User: The target is the ParE toxin of the parDE type II toxin-antitoxin system from Rubritalea.

Target sequence: MADYKLSLLAEEDLISIYAYTYETWGIEQLDTYKGYLTKALEEITADPFGIGSKSRDDLAEGCRTYRVQHHYYVYRVKNSTVETARVLHEYMDFHLQTKESYFPI

Starting nanobody, numbered sequentially: QVQLQESGGGLVQAGGSLRLSCAASGSISSLFSLGWYRQAPGKQRELVAVILGTPPLYADSVKGRFTISRDNAKNTVYLQMDSLRPEDTAVYYCNAARGILSTNEYWGQGTQVTVSS

Predicted complex (target, then binder):
Amino acid sequence: MADYKLSLLAEEDLISIYAYTYETWGIEQLDTYKGYLTKALEEITADPFGIGSKSRDDLAEGCRTYRVQHHYYVYRVKNSTVETARVLHEYMDFHLQTKESYFPI
Amino acid sequence: QVQLQESGGGLVQAGGSLRLSCAASGSISSLFSLGWYRQAPGKQRELVAVILGTPPLYADSVKGRFTISRDNAKNTVYLQMDSLRPEDTAVYYCNAARGILSTNEYWGQGTQVTVSS
């Protein structure tokens, strides 16, 4: 089972998702959506290359994506650690929003 | 790890007030999320109030009546409940998580709040 790290940008992405969800649909949907995001990251850390993970070397070397509802985790595995660069909405331009320098450390 | 213990529940008449406390066995200053859930008989557990770094967030059913706060020096989270209604009757649970996600999540055992008409 791999450890994980979130970049500062990924943390900001999550905060923005929480704020939007709360303001739009209230605390109950916020709680529900946070649960989805948490479970997805746990699934990634348990099996970073497993079902649901897609290779996205086009975004950055070793990059992978994992869909959760209307968002994607954008991550890679380095030194047995899941490094999450971004958490992007499905309608965003992933090439514009993802750079090698966005991965933690 | 962090152990959470709630106190301050009890029986109160409608319109009354109670203050719940949640004592932590470790420092709460390093915890990202601090919150209160409640579960009434036959209902799903619901989030009532939470601190996620920004201003506290509340369920619509308790806005203006309940206030969540924290005291880092005492490692304690509070839920001040004013203008209580019978529908607030539930077991109230303290919840905390270390990160922005709930991957390292902690729960108290719960404290009963009963609001009589």

Reply: Every structure and outcome here is a computed prediction, with no binding measurements behind it.

User: Binder Val50 and Ala59 only graze target Ile27. How does mutating valine 50 to tryptophan and alanine 59 to tryptophan change affinity?

Reply: It probably lowers it sharply. Trp50 reaches target Tyr18, Leu30 and Lys34, and Trp59 meets Ile27 and Glu28, but two bulky rings may crowd the interface.

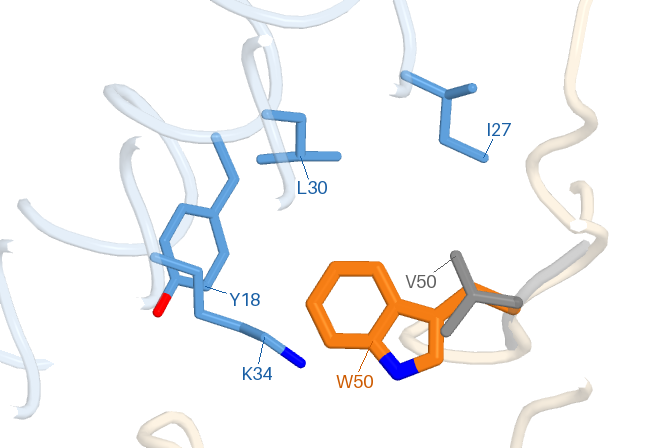
Valine 50 to tryptophan near target Tyr18, Leu30 and Lys34, with the old side chain gray, the new one orange and target residues blue. Only one of the repeated predictions is pictured each time, with dashes for its possible hydrogen bonds; some don't hold up in repeat predictions, and the text doesn't count them.

User: Binder Leu57 rests on target Tyr22, while Tyr58 brushes Tyr22 and Ile27. What do leucine 57 to phenylalanine and tyrosine 58 to phenylalanine do?

Reply: They reduce predicted affinity. Phe57 adds target Leu30 and Phe58 makes a backbone hydrogen bond to Tyr22, so the contacts don't explain the loss.

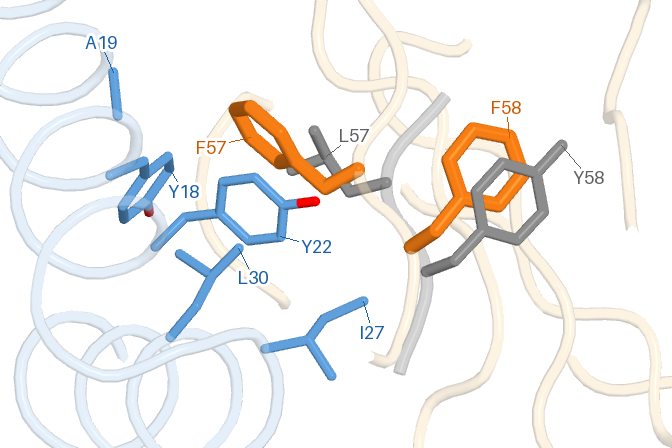
Leucine 57 to phenylalanine and tyrosine 58 to phenylalanine near target Tyr22, Ile27 and Leu30.

User: Binder Ile100 touches target Glu11, Leu14, Ile15 and Tyr18, and Leu101 touches Leu14, Leu37, Thr38 and Leu41. Do isoleucine 100 to proline and leucine 101 to methionine improve or worsen binding?

Reply: They greatly worsen predicted binding. Pro100 packs against only target Leu6 and Leu14, Met101 loses Leu14, and binder Ser102 loses its hydrogen bond to target Lys34. Proline may distort this CDR3 loop, though either mutation could be responsible.

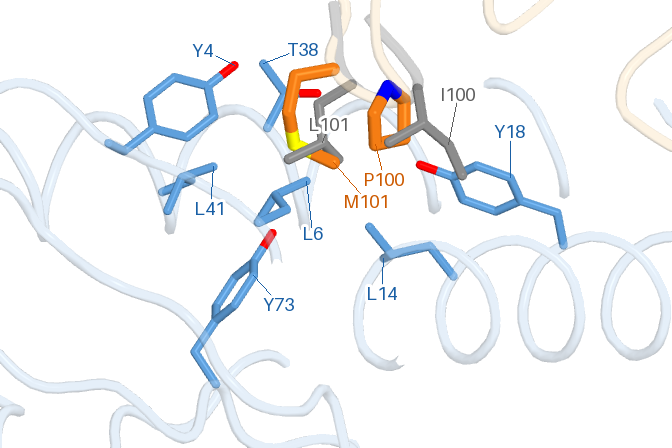
Isoleucine 100 to proline and leucine 101 to methionine near target Leu6, Leu14 and Leu41.

User: Binder Ile100's backbone also hydrogen-bonds to target Tyr18. How does isoleucine 100 to valine alone affect recognition?

Reply: Predicted recognition improves, making this the parent sequence. Val100 keeps that bond and packs against target Leu14 and Tyr18. A smaller branched side chain may sit more comfortably against this helix.

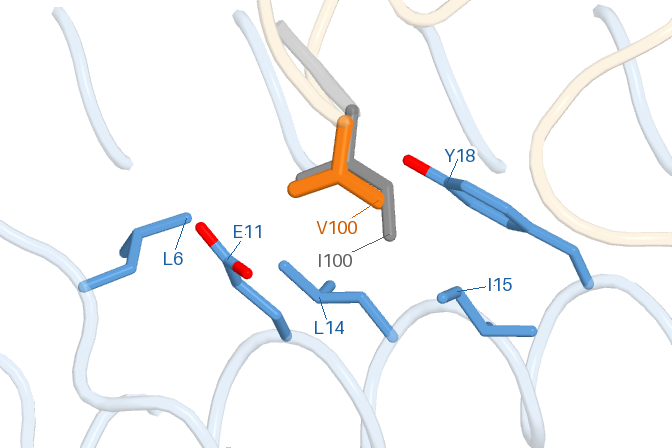
Isoleucine 100 to valine near target Leu14, Ile15 and Tyr18.

User: With binder Leu57 on target Tyr22 and Leu101 among the target's leucines, how do leucine 57 to tyrosine and leucine 101 to methionine change affinity?

Reply: They probably lower it sharply. The model finds no reliable binding arrangement, so contacts cannot identify a cause.

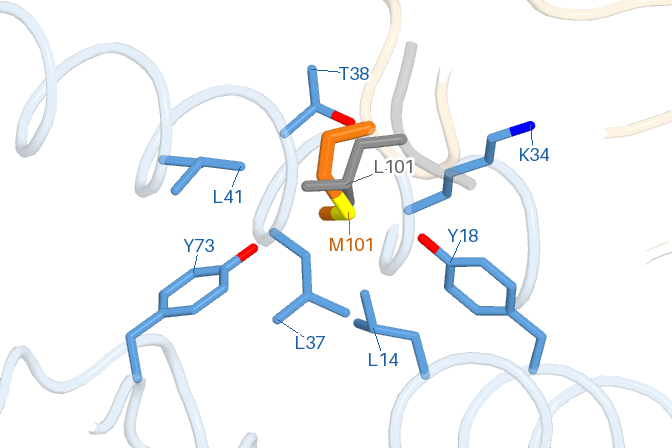
Leucine 101 to methionine near target Leu14, Leu37 and Leu41.

User: Binder Leu57 contacts target Tyr22, and Val100 contacts Leu14 and Tyr18. What about leucine 57 to phenylalanine with valine 100 to asparagine?

Reply: Predicted affinity falls steeply, again without a trustworthy placement. Polar asparagine may suit the greasy patch poorly, but its effect isn't isolated.

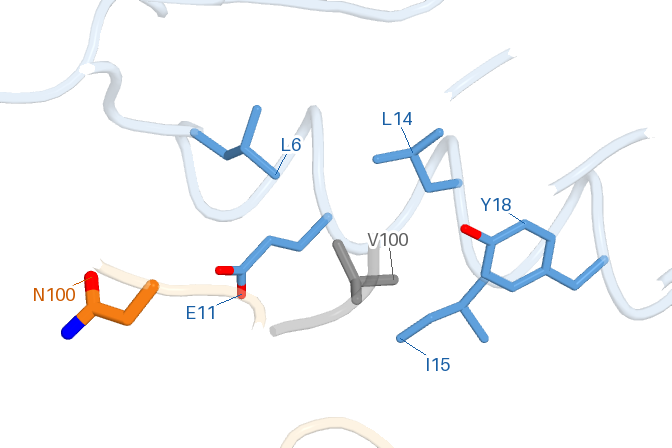
Valine 100 to asparagine, laid onto the earlier pose near target Leu14 and Tyr18.

User: Binder Ser102 hydrogen-bonds to target Lys34 and, through its backbone, Thr38; Leu57 still touches Tyr22. Does leucine 57 to tyrosine with serine 102 to tyrosine help or hurt?

Reply: It improves predicted binding, and both mutations enter the parent sequence. Tyr57 spans target Tyr22 and Leu30, while Tyr102 lies against Lys34 and keeps the backbone bond. Binder Tyr37 also gains a hydrogen bond to that lysine. The rings may cover more nonpolar surface, though neither earns the credit alone.

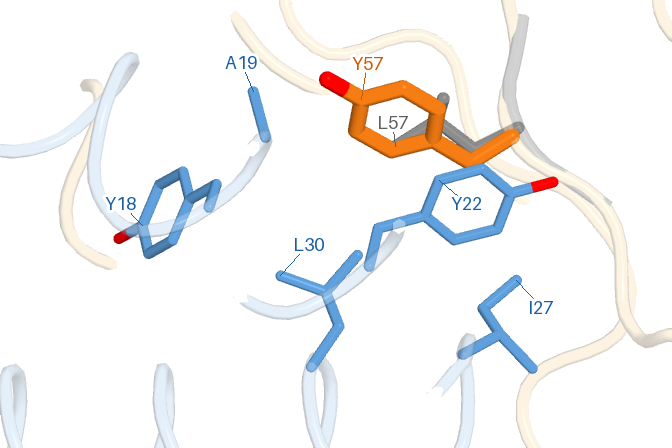
Leucine 57 to tyrosine near target Tyr22 and Leu30.

User: Binder Ala59 skims target Ile27, and Tyr102 leans on Lys34. How do alanine 59 to valine and tyrosine 102 to phenylalanine affect recognition?

Reply: Predicted recognition suffers badly. Val59 presses on target Ile27, and Phe102 adds Tyr18 but loses the backbone bond to Thr38. Extra bulk at 59 might nudge the binder out of place.

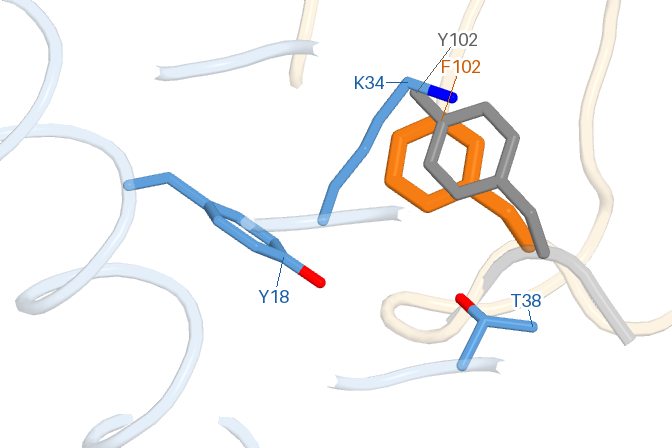
Tyrosine 102 to phenylalanine near target Tyr18, Lys34 and Thr38.

User: Binder Tyr57 covers target Tyr22 and Leu30, and Leu101 nestles among Leu6, Leu14, Leu37, Leu41 and Tyr73. How do tyrosine 57 to asparagine and leucine 101 to alanine change affinity?

Reply: They probably leave it about unchanged, so the parent sequence stays. Asn57 keeps target Tyr22, while Ala101 leaves the pocket, touches Tyr4 and makes a backbone bond to Thr38. New packing by binder Phe32, Val100 and Tyr102 may compensate.

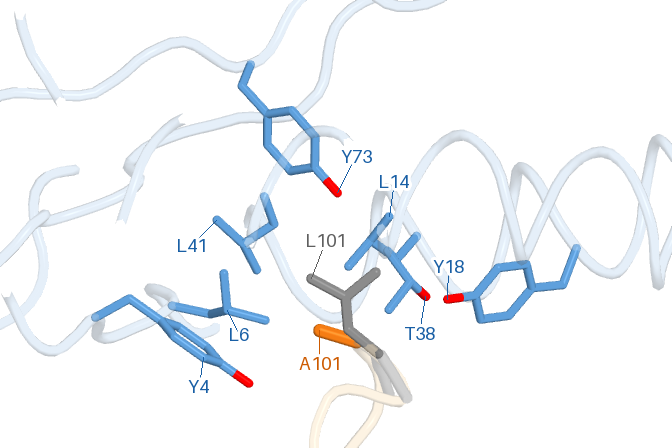
Leucine 101 to alanine near target Tyr4, Leu14, Thr38 and Leu41.

User: Binder Thr103 hydrogen-bonds to target Tyr4 and touches Glu42. What does threonine 103 to phenylalanine do?

Reply: It greatly reduces predicted affinity. The ring adds target Thr38 and Leu41 but cannot make threonine's hydrogen bond, and binder Tyr37 loses its bond to target Lys34. A small polar residue seems to fit better.

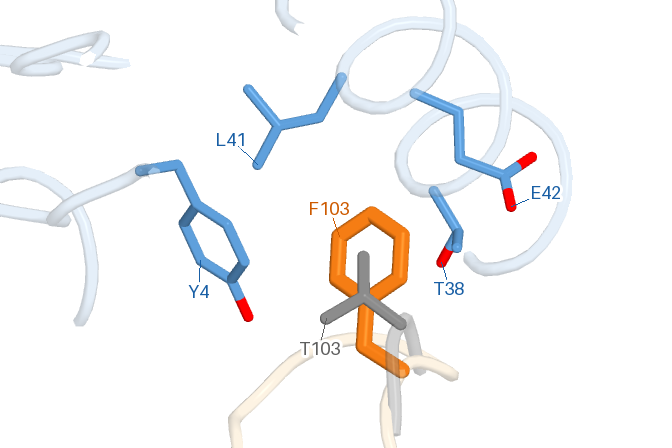
Threonine 103 to phenylalanine near target Tyr4, Thr38, Leu41 and Glu42.

User: Binder Tyr102 contacts target Lys34 and Thr38. Does tyrosine 102 to phenylalanine alone improve or worsen binding?

Reply: Neither; the prediction looks neutral, and the parent sequence stays. Phe102 keeps both contacts and adds target Tyr18, so the hydroxyl seems dispensable. That points to Val59 in the earlier pairing.

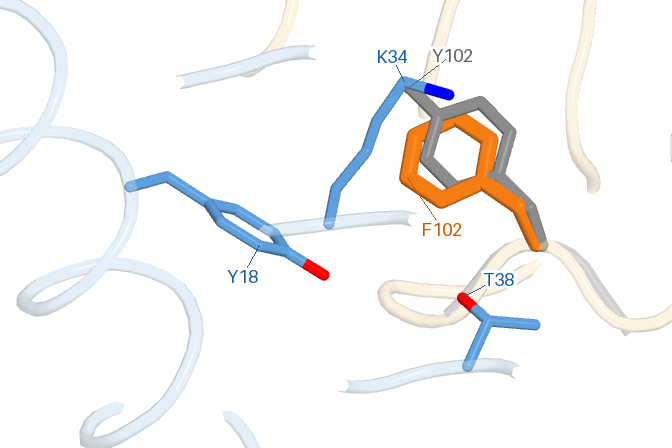
Tyrosine 102 to phenylalanine near target Tyr18, Lys34 and Thr38.

User: Binder Leu52 sits against target Tyr18 and Leu30. How does leucine 52 to tyrosine affect recognition?

Reply: Predicted recognition suffers. Tyr52 gives up target Leu30 and hydrogen-bonds to Lys34, while binder Tyr37 loses its own bond to that lysine. The two tyrosines may compete.

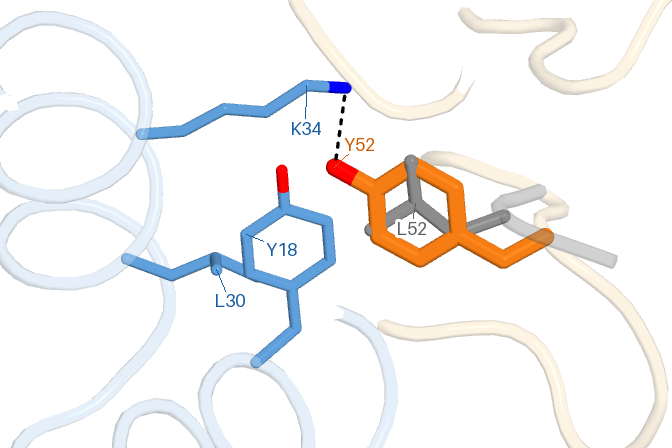
Leucine 52 to tyrosine near target Tyr18, Leu30 and Lys34.

User: Binder Tyr58 has a backbone bond to target Tyr22, and Leu101 occupies the leucine-lined pocket. How do tyrosine 58 to methionine and leucine 101 to tyrosine change affinity?

Reply: They probably lower it sharply, and no dependable pose emerges. Tyrosine may be too large for the pocket, though the mutations aren't separated.

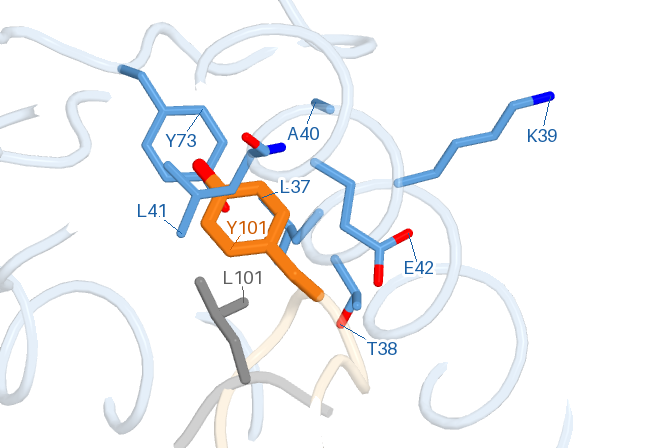
Leucine 101 to tyrosine, laid onto the earlier pose near target Leu37, Leu41 and Tyr73.

User: Returning to binder Thr103, beside target Tyr4 and Glu42, what does threonine 103 to tryptophan do?

Reply: It reduces predicted affinity. Trp103 moves to target Tyr18, Leu30 and Lys34, while binder Tyr102 swings over to target Tyr4 and Glu42. The loop apparently rearranges to accommodate the ring, sacrificing threonine's hydrogen bond.

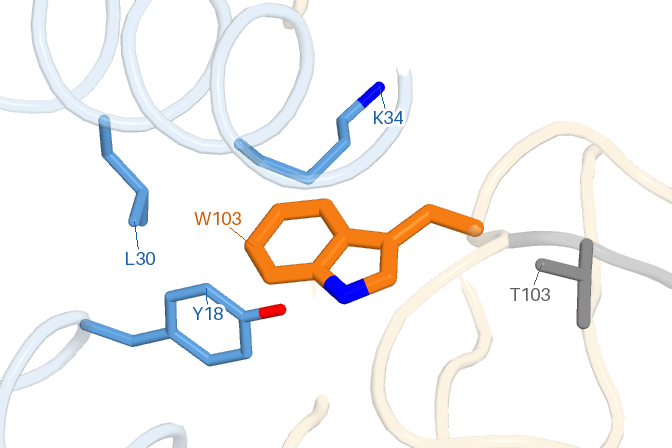
Threonine 103 to tryptophan near target Tyr18, Leu30 and Lys34, with the old binder laid onto the new pose.

User: Binder Pro56 has no lasting target contact, while Tyr102 touches target Lys34 and Thr38. Does proline 56 to isoleucine with tyrosine 102 to phenylalanine help or hurt?

Reply: It improves predicted binding, and both join the parent sequence. Phe102 keeps those contacts, and Ile56 makes no steady ones. Since Phe102 alone looks neutral, Ile56 probably contributes, perhaps by relaxing the CDR2 loop.

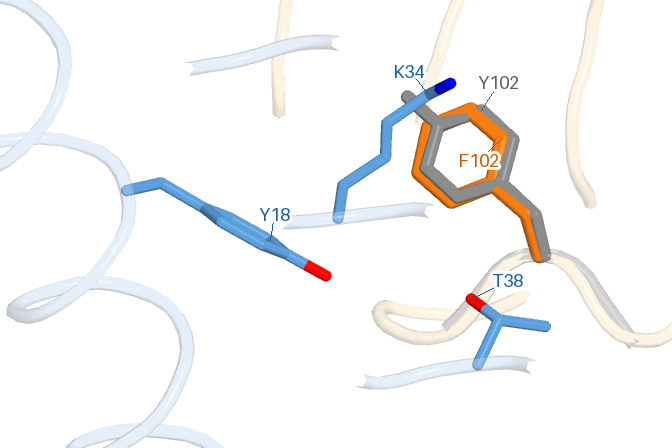
Tyrosine 102 to phenylalanine near target Tyr18, Lys34 and Thr38.

User: Binder Tyr58 hydrogen-bonds to target Tyr22 through its backbone. How does tyrosine 58 to arginine affect recognition?

Reply: Predicted recognition looks essentially the same, so Tyr58 stays. Arg58 keeps the bond, which needs no particular side chain.

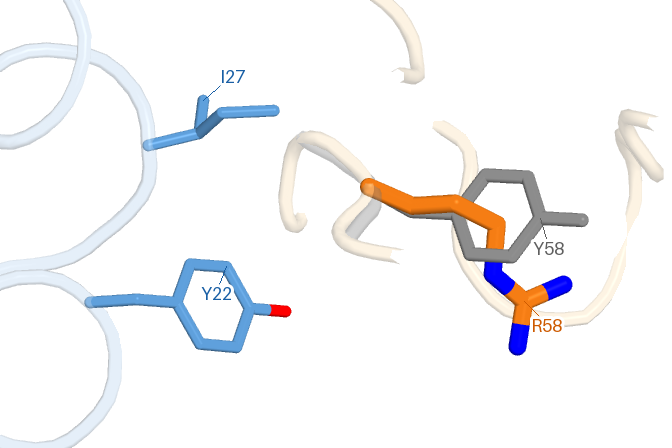
Tyrosine 58 to arginine near target Tyr22 and Ile27.

User: Binder Phe32 touches target Ile15, and Val100 contacts Glu11, Leu14 and Tyr18. How do phenylalanine 32 to methionine and valine 100 to aspartate change affinity?

Reply: They probably lower it sharply. The binder shifts, leaving Met32 grazing target Tyr4 and Leu14, and Asp100 grazing Asp3 and Tyr4. A negative charge beside target Glu11 and Leu14 is plausibly unfavorable, though Met32 may contribute.

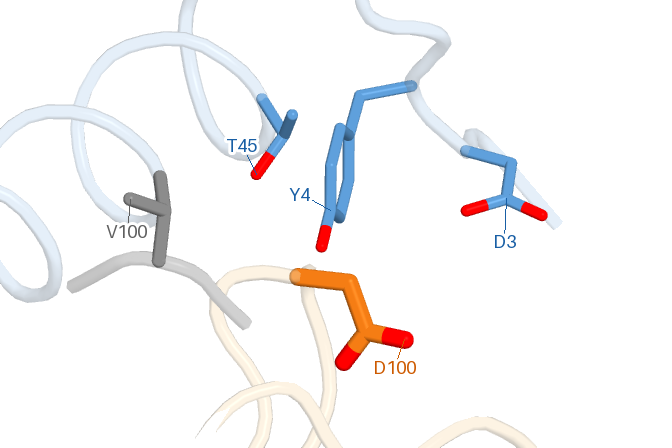
Valine 100 to aspartate near target Asp3, Tyr4 and Thr45, with the old binder laid onto the new pose.

User: Which design comes out best, and what does this target want?

Reply: The best carries Ile56, Tyr57, Val100 and Phe102. It is predicted to bind far better than the starting nanobody, with a confidently modelled interface.

Final sequence: QVQLQESGGGLVQAGGSLRLSCAASGSISSLFSLGWYRQAPGKQRELVAVILGTPIYYADSVKGRFTISRDNAKNTVYLQMDSLRPEDTAVYYCNAARGVLFTNEYWGQGTQVTVSS

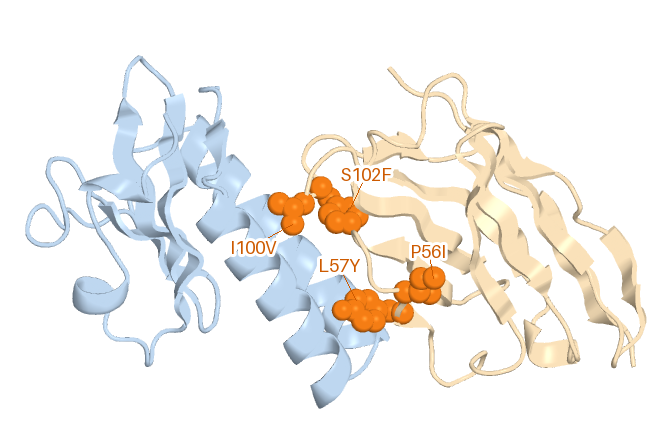
The final complex, with the target pale blue, the binder pale orange and side chains that differ from the start as orange spheres.

The predictions favor a compact, nonpolar CDR3 tip against the target's helices. Binder Val100 sits on target Leu14, with a backbone bond to Tyr18. Binder Leu101 fills the leucine-lined pocket, although alanine is tolerated alongside Asn57. An aromatic ring at binder 102 covers target Lys34, and small, polar Thr103 hydrogen-bonds to target Tyr4.

Elsewhere, they favor keeping binder Tyr37 bonded to target Asp31 and Lys34, Leu52 against target Tyr18 and Leu30, and Tyr57 across target Tyr22 and Leu30, with isoleucine at 56.

They disfavor rings at binder 103, tyrosine at 52 and added bulk at 59. On evidence from paired mutations only, they also disfavor tryptophan at 50, phenylalanine at 57, proline, asparagine or aspartate at 100, and methionine or tyrosine at 101. Extra contacts alone do not reliably improve predicted binding.